Designing a nanobody against an FeS cluster biogenesis domain-containing protein from Paenibacillus larvae

The target: MHLTITEAAERILSPLLQEPSTWLKLVYDIEGCGCAVDGVPTLWLVNECKPTDKIARGSSFDVLYNPKQEIFFEEDIKIDYSKDSKAFTLSSPNQIYSVSINLVNKKHIQN

The starting nanobody, numbered sequentially along its chain: EVQLVESGGGLVQAGGSLRLSCVASGIIIENDAMAWYRQPPGNERDWVATIIGELTFYADSVKGRFTVSRDNAKNTLYLQMNSLEPEDTATYYCWDIDDVIWGQGTLVTVSS

Every structure and binding outcome here is computed, and none is measured.

1. If we make F57S and D98N, do we lose affinity? The binder's F57, in CDR2, rests against target L16, L45, L103 and N105. Its D98, in CDR3, hydrogen-bonds to target Y81, touches K83 and forms a salt bridge with K86. Yes, predicted affinity falls sharply. The mutant has no reliable modelled placement, so its contacts cannot be read. Losing a large hydrophobic ring and a charge together could explain that. The starting design remains the parent sequence, our best so far.

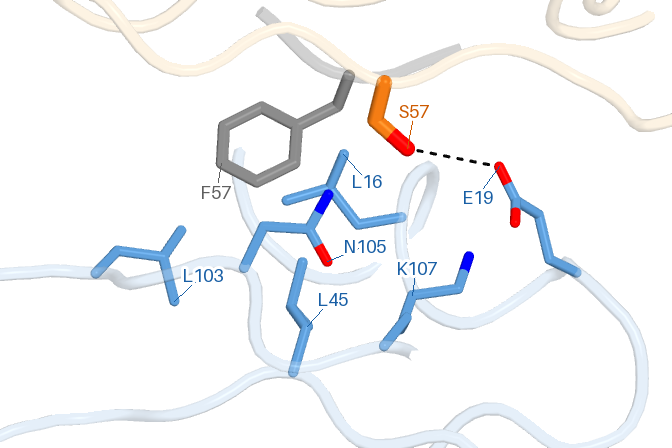
F57S near target L16, L45, L103 and N105, with the old side chain in gray, the new one in orange and target residues in blue. Only one of the repeated predictions is pictured each time, with dashes for its possible hydrogen bonds; the text goes by what most predictions agree on, which may be fewer bonds.

2. Does pairing A59S with D99E improve binding? A59 in CDR2 only grazes target E19, while D99 in CDR3 makes a salt bridge to target K83. No, the prediction is roughly neutral. Serine is just as peripheral as alanine, and glutamate keeps the bridge, so these conservative swaps seem to change little. We keep the parent sequence.

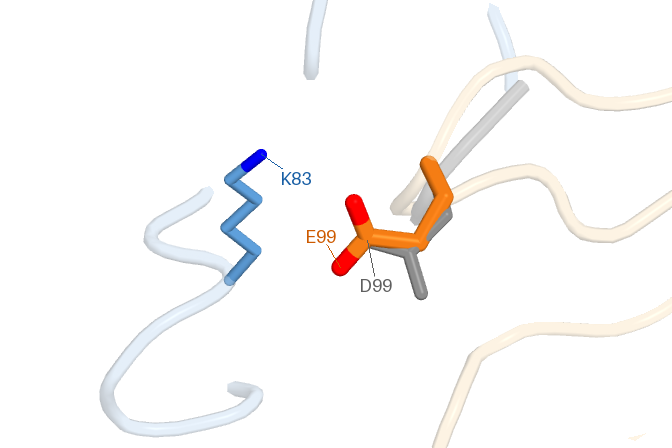
D99E beside target K83.

3. Suppose we are deciding whether to order F57Y with A59I, changing the ring that lies on target L16, L45, L103 and N105 and the alanine at the edge of target E19. Does this mutant bind better or worse than the parent sequence? Worse; predicted binding drops. Y57 hydrogen-bonds to the backbone of target L103 but loses N105. I59 now presses against E19, while the binder's framework W47 loses its contact there. The new contacts may simply displace better ones, and we adopt neither swap.

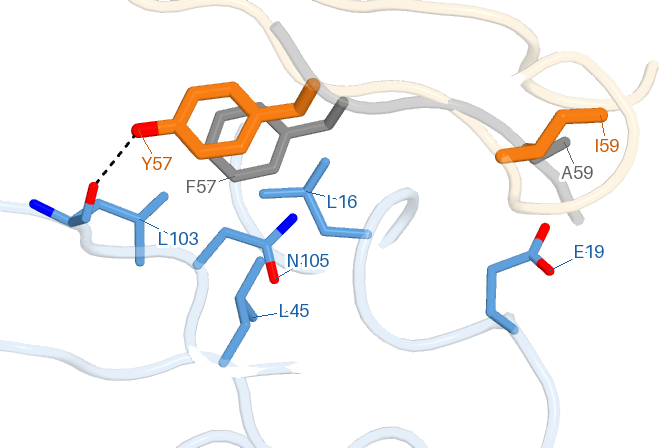
F57Y and A59I with target L16, E19, L45, L103 and N105.

4. Should G53Q with V100L be considered a gain-of-binding mutant? G53 in CDR2 has no consistent contact, and V100 in CDR3 leans on R11 in a target helix. Yes, it gains predicted binding. Q53 reaches the backbone of target K86 with a hydrogen bond, and L100 stays against R11. Either the new bond or leucine's larger surface along the arginine's aliphatic stem could be responsible. Both swaps enter the parent sequence.

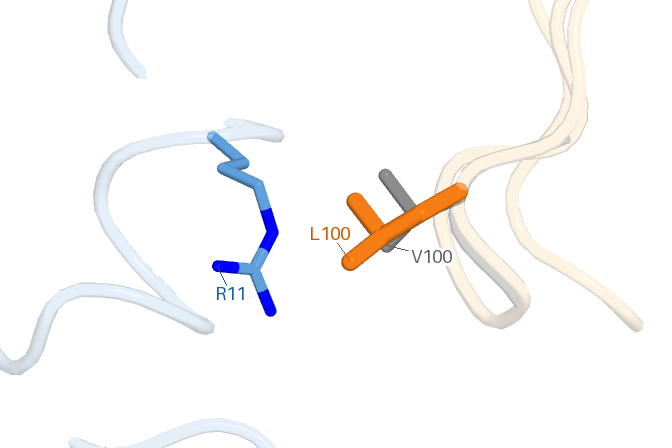
V100L beside target R11.

5. The binder's D99 is salt-bridged to K83, in a target loop. Does D99Y make the binder stickier? Yes, it is predicted to be stickier. Tyrosine gives up the bridge and only brushes target K83 and K86, while the binder's I52 picks up a contact with target F88. The bridge is evidently dispensable, and the benefit may come from a small resettling of the interface. We carry Y99 forward.

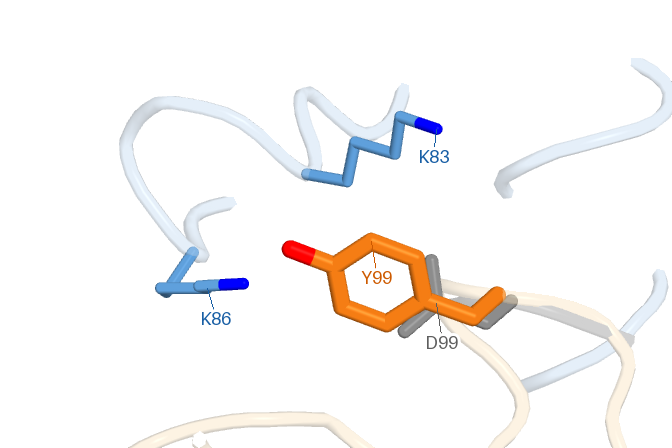
D99Y near target K83 and K86.

6. Now judge I52V, which trims a CDR2 side chain nestled against target I12 and F88: does binding drop? Yes, in the prediction it drops. Valine still touches I12 but no longer reaches F88. With only one swap to consider, the likely explanation is that isoleucine's extra carbon helps fill this hydrophobic space. I52 stays.

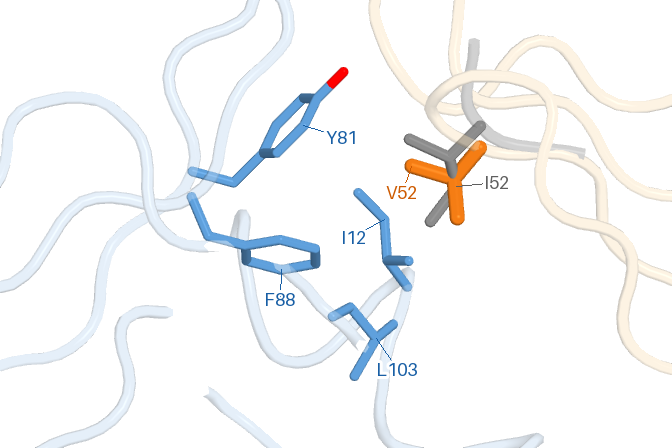
I52V among target I12, Y81, F88 and L103.

7. A33 in CDR1 sits against target I12, and T50 in CDR2 just skims target L16. If we make A33D and T50F, do we lose affinity? Yes, predicted affinity falls steeply, and the mutant cannot be placed on the target with confidence. A carboxylate beside I12 could be costly to bury, and a phenyl ring could crowd the helix, though we cannot separate the two. The parent sequence stands.

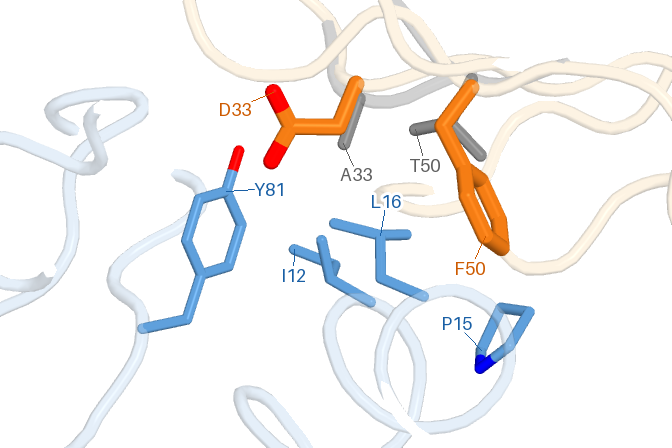
A33D and T50F laid onto the earlier design's pose, with target I12, P15, L16 and Y81.

8. Does D32E with Q53N improve binding? Both binder residues meet target K86: D32, in CDR1, through a salt bridge, and Q53 by lying against it and hydrogen-bonding to its backbone. No, it makes predicted binding worse. The bridge and the hydrogen bond survive, but N53 no longer lies against the lysine. The binder's I52 also loses target F88, and its D98 loses target Y81. Side-chain length around K86 seems to matter for seating the neighbouring residues, and we take neither swap.

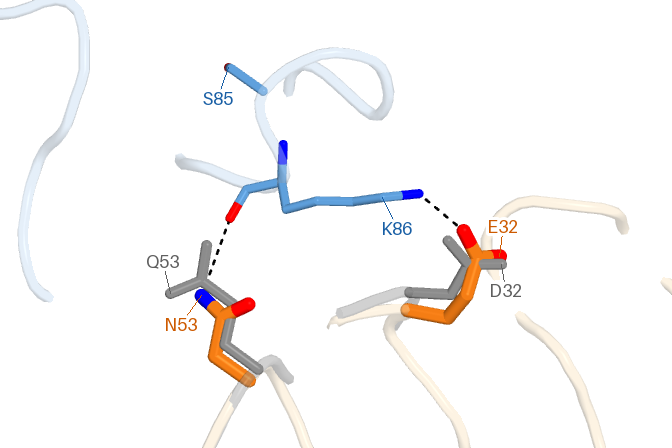
Q53N and D32E near target S85 and K86.

9. Say we could order D32W with A59R, replacing the salt-bridge partner of target K86 and the alanine that grazes target E19. Would it bind better or worse than the parent sequence? Worse; modelled binding declines. W32 lies along K86 but cannot pair with its charge. R59 forms no bridge to E19, although the binder's D60 makes closer contact with that glutamate. A charge pair has probably been lost for little in return, so we move on without these swaps.

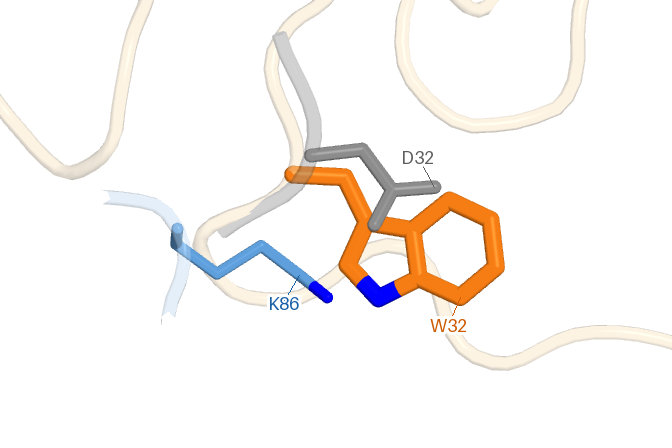
D32W beside target K86.

10. T50 lightly touches target L16, and L100 rests on target R11. Does T50N with L100M count as a gain-of-binding mutant? No, it is predicted to lose a great deal of binding. N50 contacts L16 and hydrogen-bonds to the backbone of target I12, M100 stays on R11, and the binder's I52 loses target F88. These contacts hardly explain so large a loss. Position 50 may have little room for anything beyond threonine, but neither trial there changes it alone. The parent sequence is unchanged.

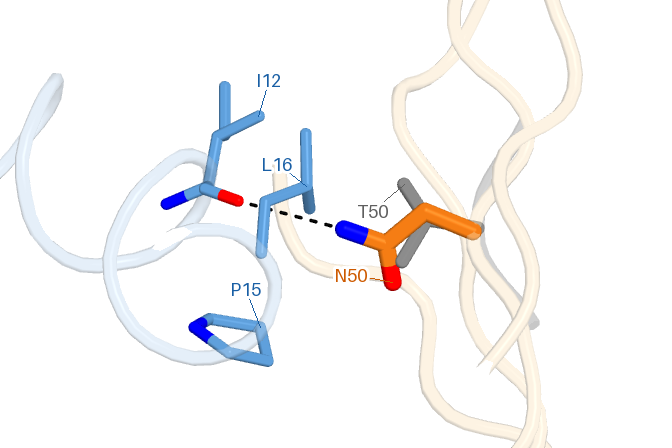
T50N with target I12, P15 and L16.

11. Does F57D, which puts an acid where the ring covers target L16, L45, L103 and N105, make the binder stickier? No, it is predicted to be far less sticky. D57 abandons that patch for a salt bridge with target K107, and the binder's D60 loses its own bridge to that lysine. The binder's T50 closes in on L16, and its L55 on L16 and L45, apparently without making up the difference. This lone swap argues that the patch needs hydrophobic cover from position 57, so F57 stays.

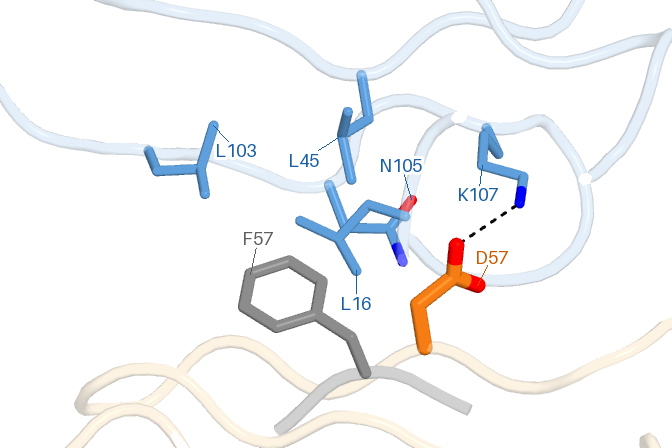
F57D with target L16, L45, L103, N105 and K107.

12. Consider I52F with L100E, where I52 touches target I12 and F88, and L100 touches target R11: does binding drop? Yes, predicted binding drops a long way. Yet F52 keeps both partners and adds target Y81, and E100 forms a salt bridge with R11. The contacts do not explain the result. The ring may be too bulky, or the acid may cost more to strip of water than its bridge repays. We discard both.

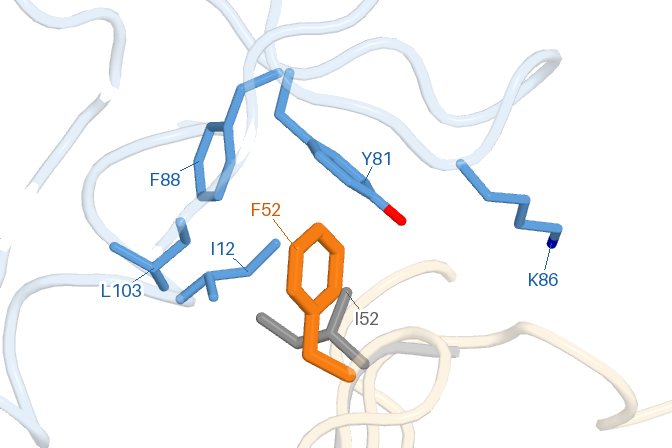
I52F among target I12, Y81, K86, F88 and L103.

13. If we make L55Q and D98G, do we lose affinity? L55 in CDR2 has only a glancing contact with target L103, whereas D98 hydrogen-bonds to target Y81, touches K83 and bridges to K86. No, we gain predicted affinity. Q55 lies against target V104 and hydrogen-bonds to the backbone of N105, and the binder's T56 adds a backbone hydrogen bond to N105 too. G98 is left with faint contacts, but the binder's D32 and Y99 settle against target K86 and K83, respectively. Anchoring CDR2 to the target strand may drive the gain, or glycine may let the loops sit closer. Both swaps join the parent sequence.

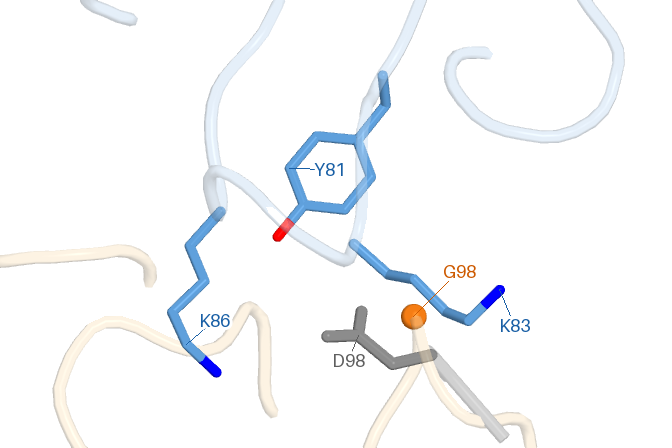
D98G near target Y81, K83 and K86.

14. In this parent sequence, N31 in CDR1 rests against target K86, and I52 against target F88. Does N31H with I52F improve binding? No, the prediction gets worse. H31 keeps K86, and F52 spreads across target Y81, F88 and L103. Although the binder's Q55 gains a hydrogen bond to the L103 backbone, Q53 and T56 lose theirs to target K86 and N105. The ring may be nudging CDR2 out of position, which would also fit the earlier F52 mutant. We keep N31 and I52.

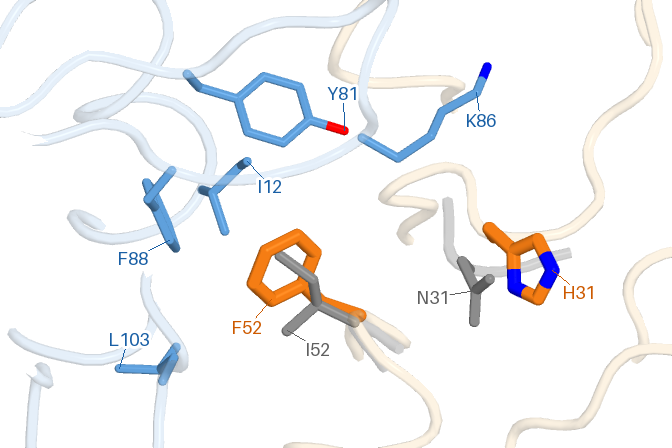
I52F and N31H with target I12, Y81, K86, F88 and L103.

15. Next on the order form is D32G with F57L. D32 touches and bridges to target K86, and F57 covers target L16, L45, L103 and N105. Is the mutant better or worse than the parent sequence? Worse; computed binding falls. Glycine forfeits the bridge, leucine fails to reach L103, and the binder's T56 loses its hydrogen bond to N105. Either smaller side chain could account for the loss, and neither is kept.

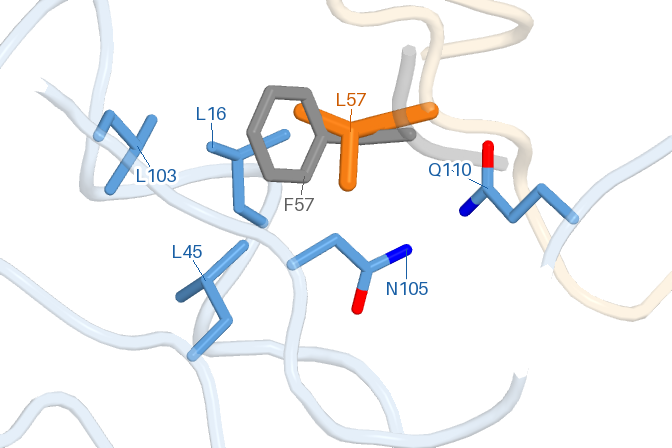
F57L with target L16, L45, L103 and N105.

16. Is F57L with G98E a gain-of-binding mutant? F57 fills the same patch, while G98 only skirts target Y81 and K83. No, it loses predicted binding heavily. L57 again misses target L103. E98 hydrogen-bonds to Y81 and bridges to target K86, but the binder's D32 fits less closely against K86, Q55 leaves target V104, and T56 loses its bond to target N105. Since F57L fares less badly alongside D32G, glutamate at 98 probably adds a cost, perhaps by crowding its neighbours. The parent sequence stays as it is.

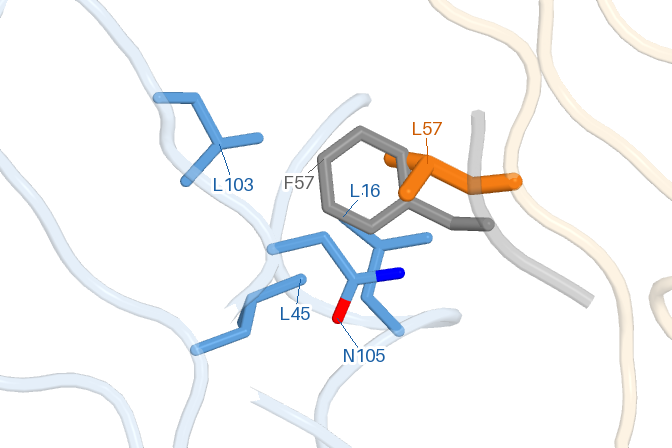
F57L among target L16, L45, L103 and N105.

17. Q55 holds target V104 and the backbone of N105, next to the patch under F57. Do Q55E and F57W make the binder stickier? No, it is expected to be less sticky. W57 keeps all of phenylalanine's partners, but E55 merely brushes target L103, and the binder's T56 loses its bond to N105. Glutamate lacks glutamine's side-chain hydrogen-bond donor, which could release the strand, though tryptophan's bulk might do so too. We retain Q55 and F57.

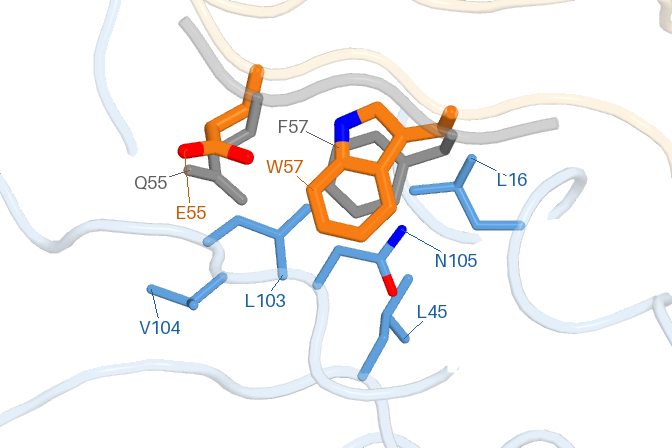
F57W and Q55E with target L16, L45, L103, V104 and N105.

18. Judge F57Y on its own, adding a hydroxyl to the ring that meets target L16, L45, L103 and N105: does binding drop? Yes, predicted binding drops. Tyrosine keeps those contacts and hydrogen-bonds to the L103 backbone, but the binder's Q55 lets go of target V104 and N105. The two side chains may compete for the strand. That cannot be the whole story, since the earlier Y57 mutant lost ground without Q55, so the hydroxyl may also suit this patch poorly. F57 remains.

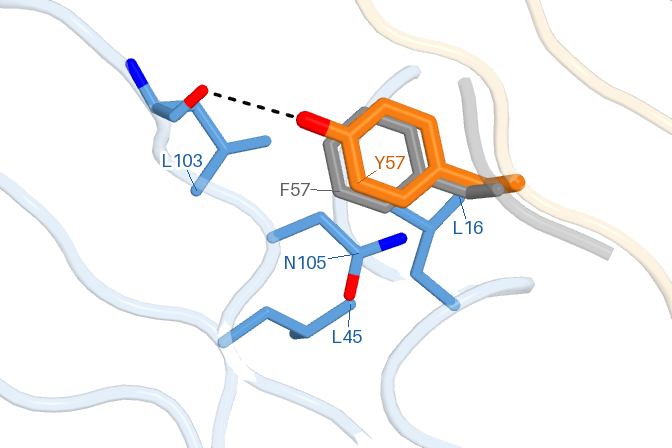
F57Y with target L16, L45, L103 and N105.

19. If we make N31D and Y99H, where N31 leans on target K86 and Y99 on target K83, do we lose affinity? No, predicted affinity is about the same. D31 touches K86 without forming a salt bridge, and H99 takes over the contact with K83, which suggests that either ring can serve there. With no clear gain, we keep the parent sequence.

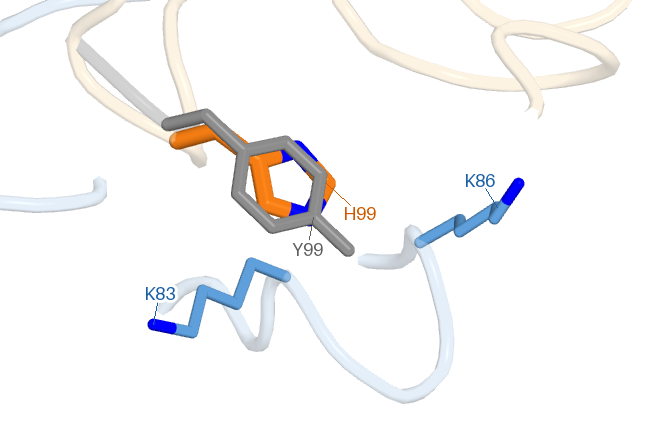
Y99H near target K83 and K86.

The best design overall is the mutant from trial 13. It carries G53Q, L55Q, D98G, D99Y and V100L, has a confidently modelled interface, and is predicted to bind far better than the starting nanobody.

Its sequence: EVQLVESGGGLVQAGGSLRLSCVASGIIIENDAMAWYRQPPGNERDWVATIIQEQTFYADSVKGRFTVSRDNAKNTLYLQMNSLEPEDTATYYCWDIGYLIWGQGTLVTVSS

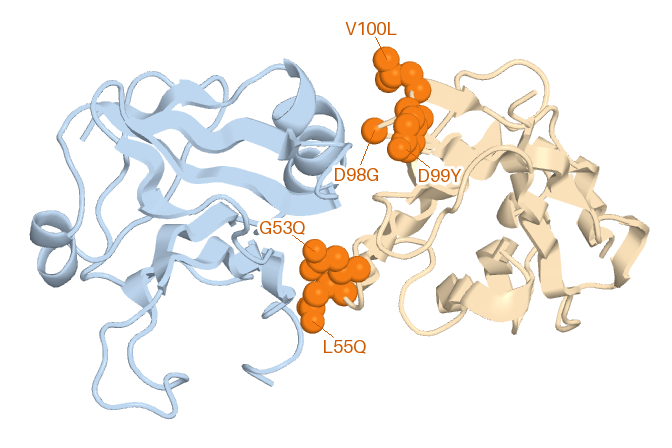
The whole final complex, with the target in pale blue, the binder in pale orange and the side chains that differ from the start as orange spheres.

What, then, does this target want? The predictions favor close-fitting hydrophobic side chains at the core: phenylalanine at binder position 57 over target L16, L45 and L103, and isoleucine at 52 against target F88. Every mutant with a replacement at either position fares worse. Along the target's helical surface from R11 to L16, the best design uses A33, W47, W95, I97 and L100, though W47, W95 and I97 are never varied.

Around that core, the predictions favor glutamines at binder positions 53 and 55, which reach the backbone of target K86 and N105, and aspartate at 32 to pair with K86. They also favor glycine at 98, and a ring at 99 beside target K83. Apart from tyrosine at 99, the improvements arrive in pairs, so individual credit is uncertain.

The predictions argue against acids on the hydrophobic surfaces and, more tentatively, against enlarging binder position 50 or 98. A new salt bridge or hydrogen bond is a poor guide by itself here, because it often comes at the expense of contacts the binder already has.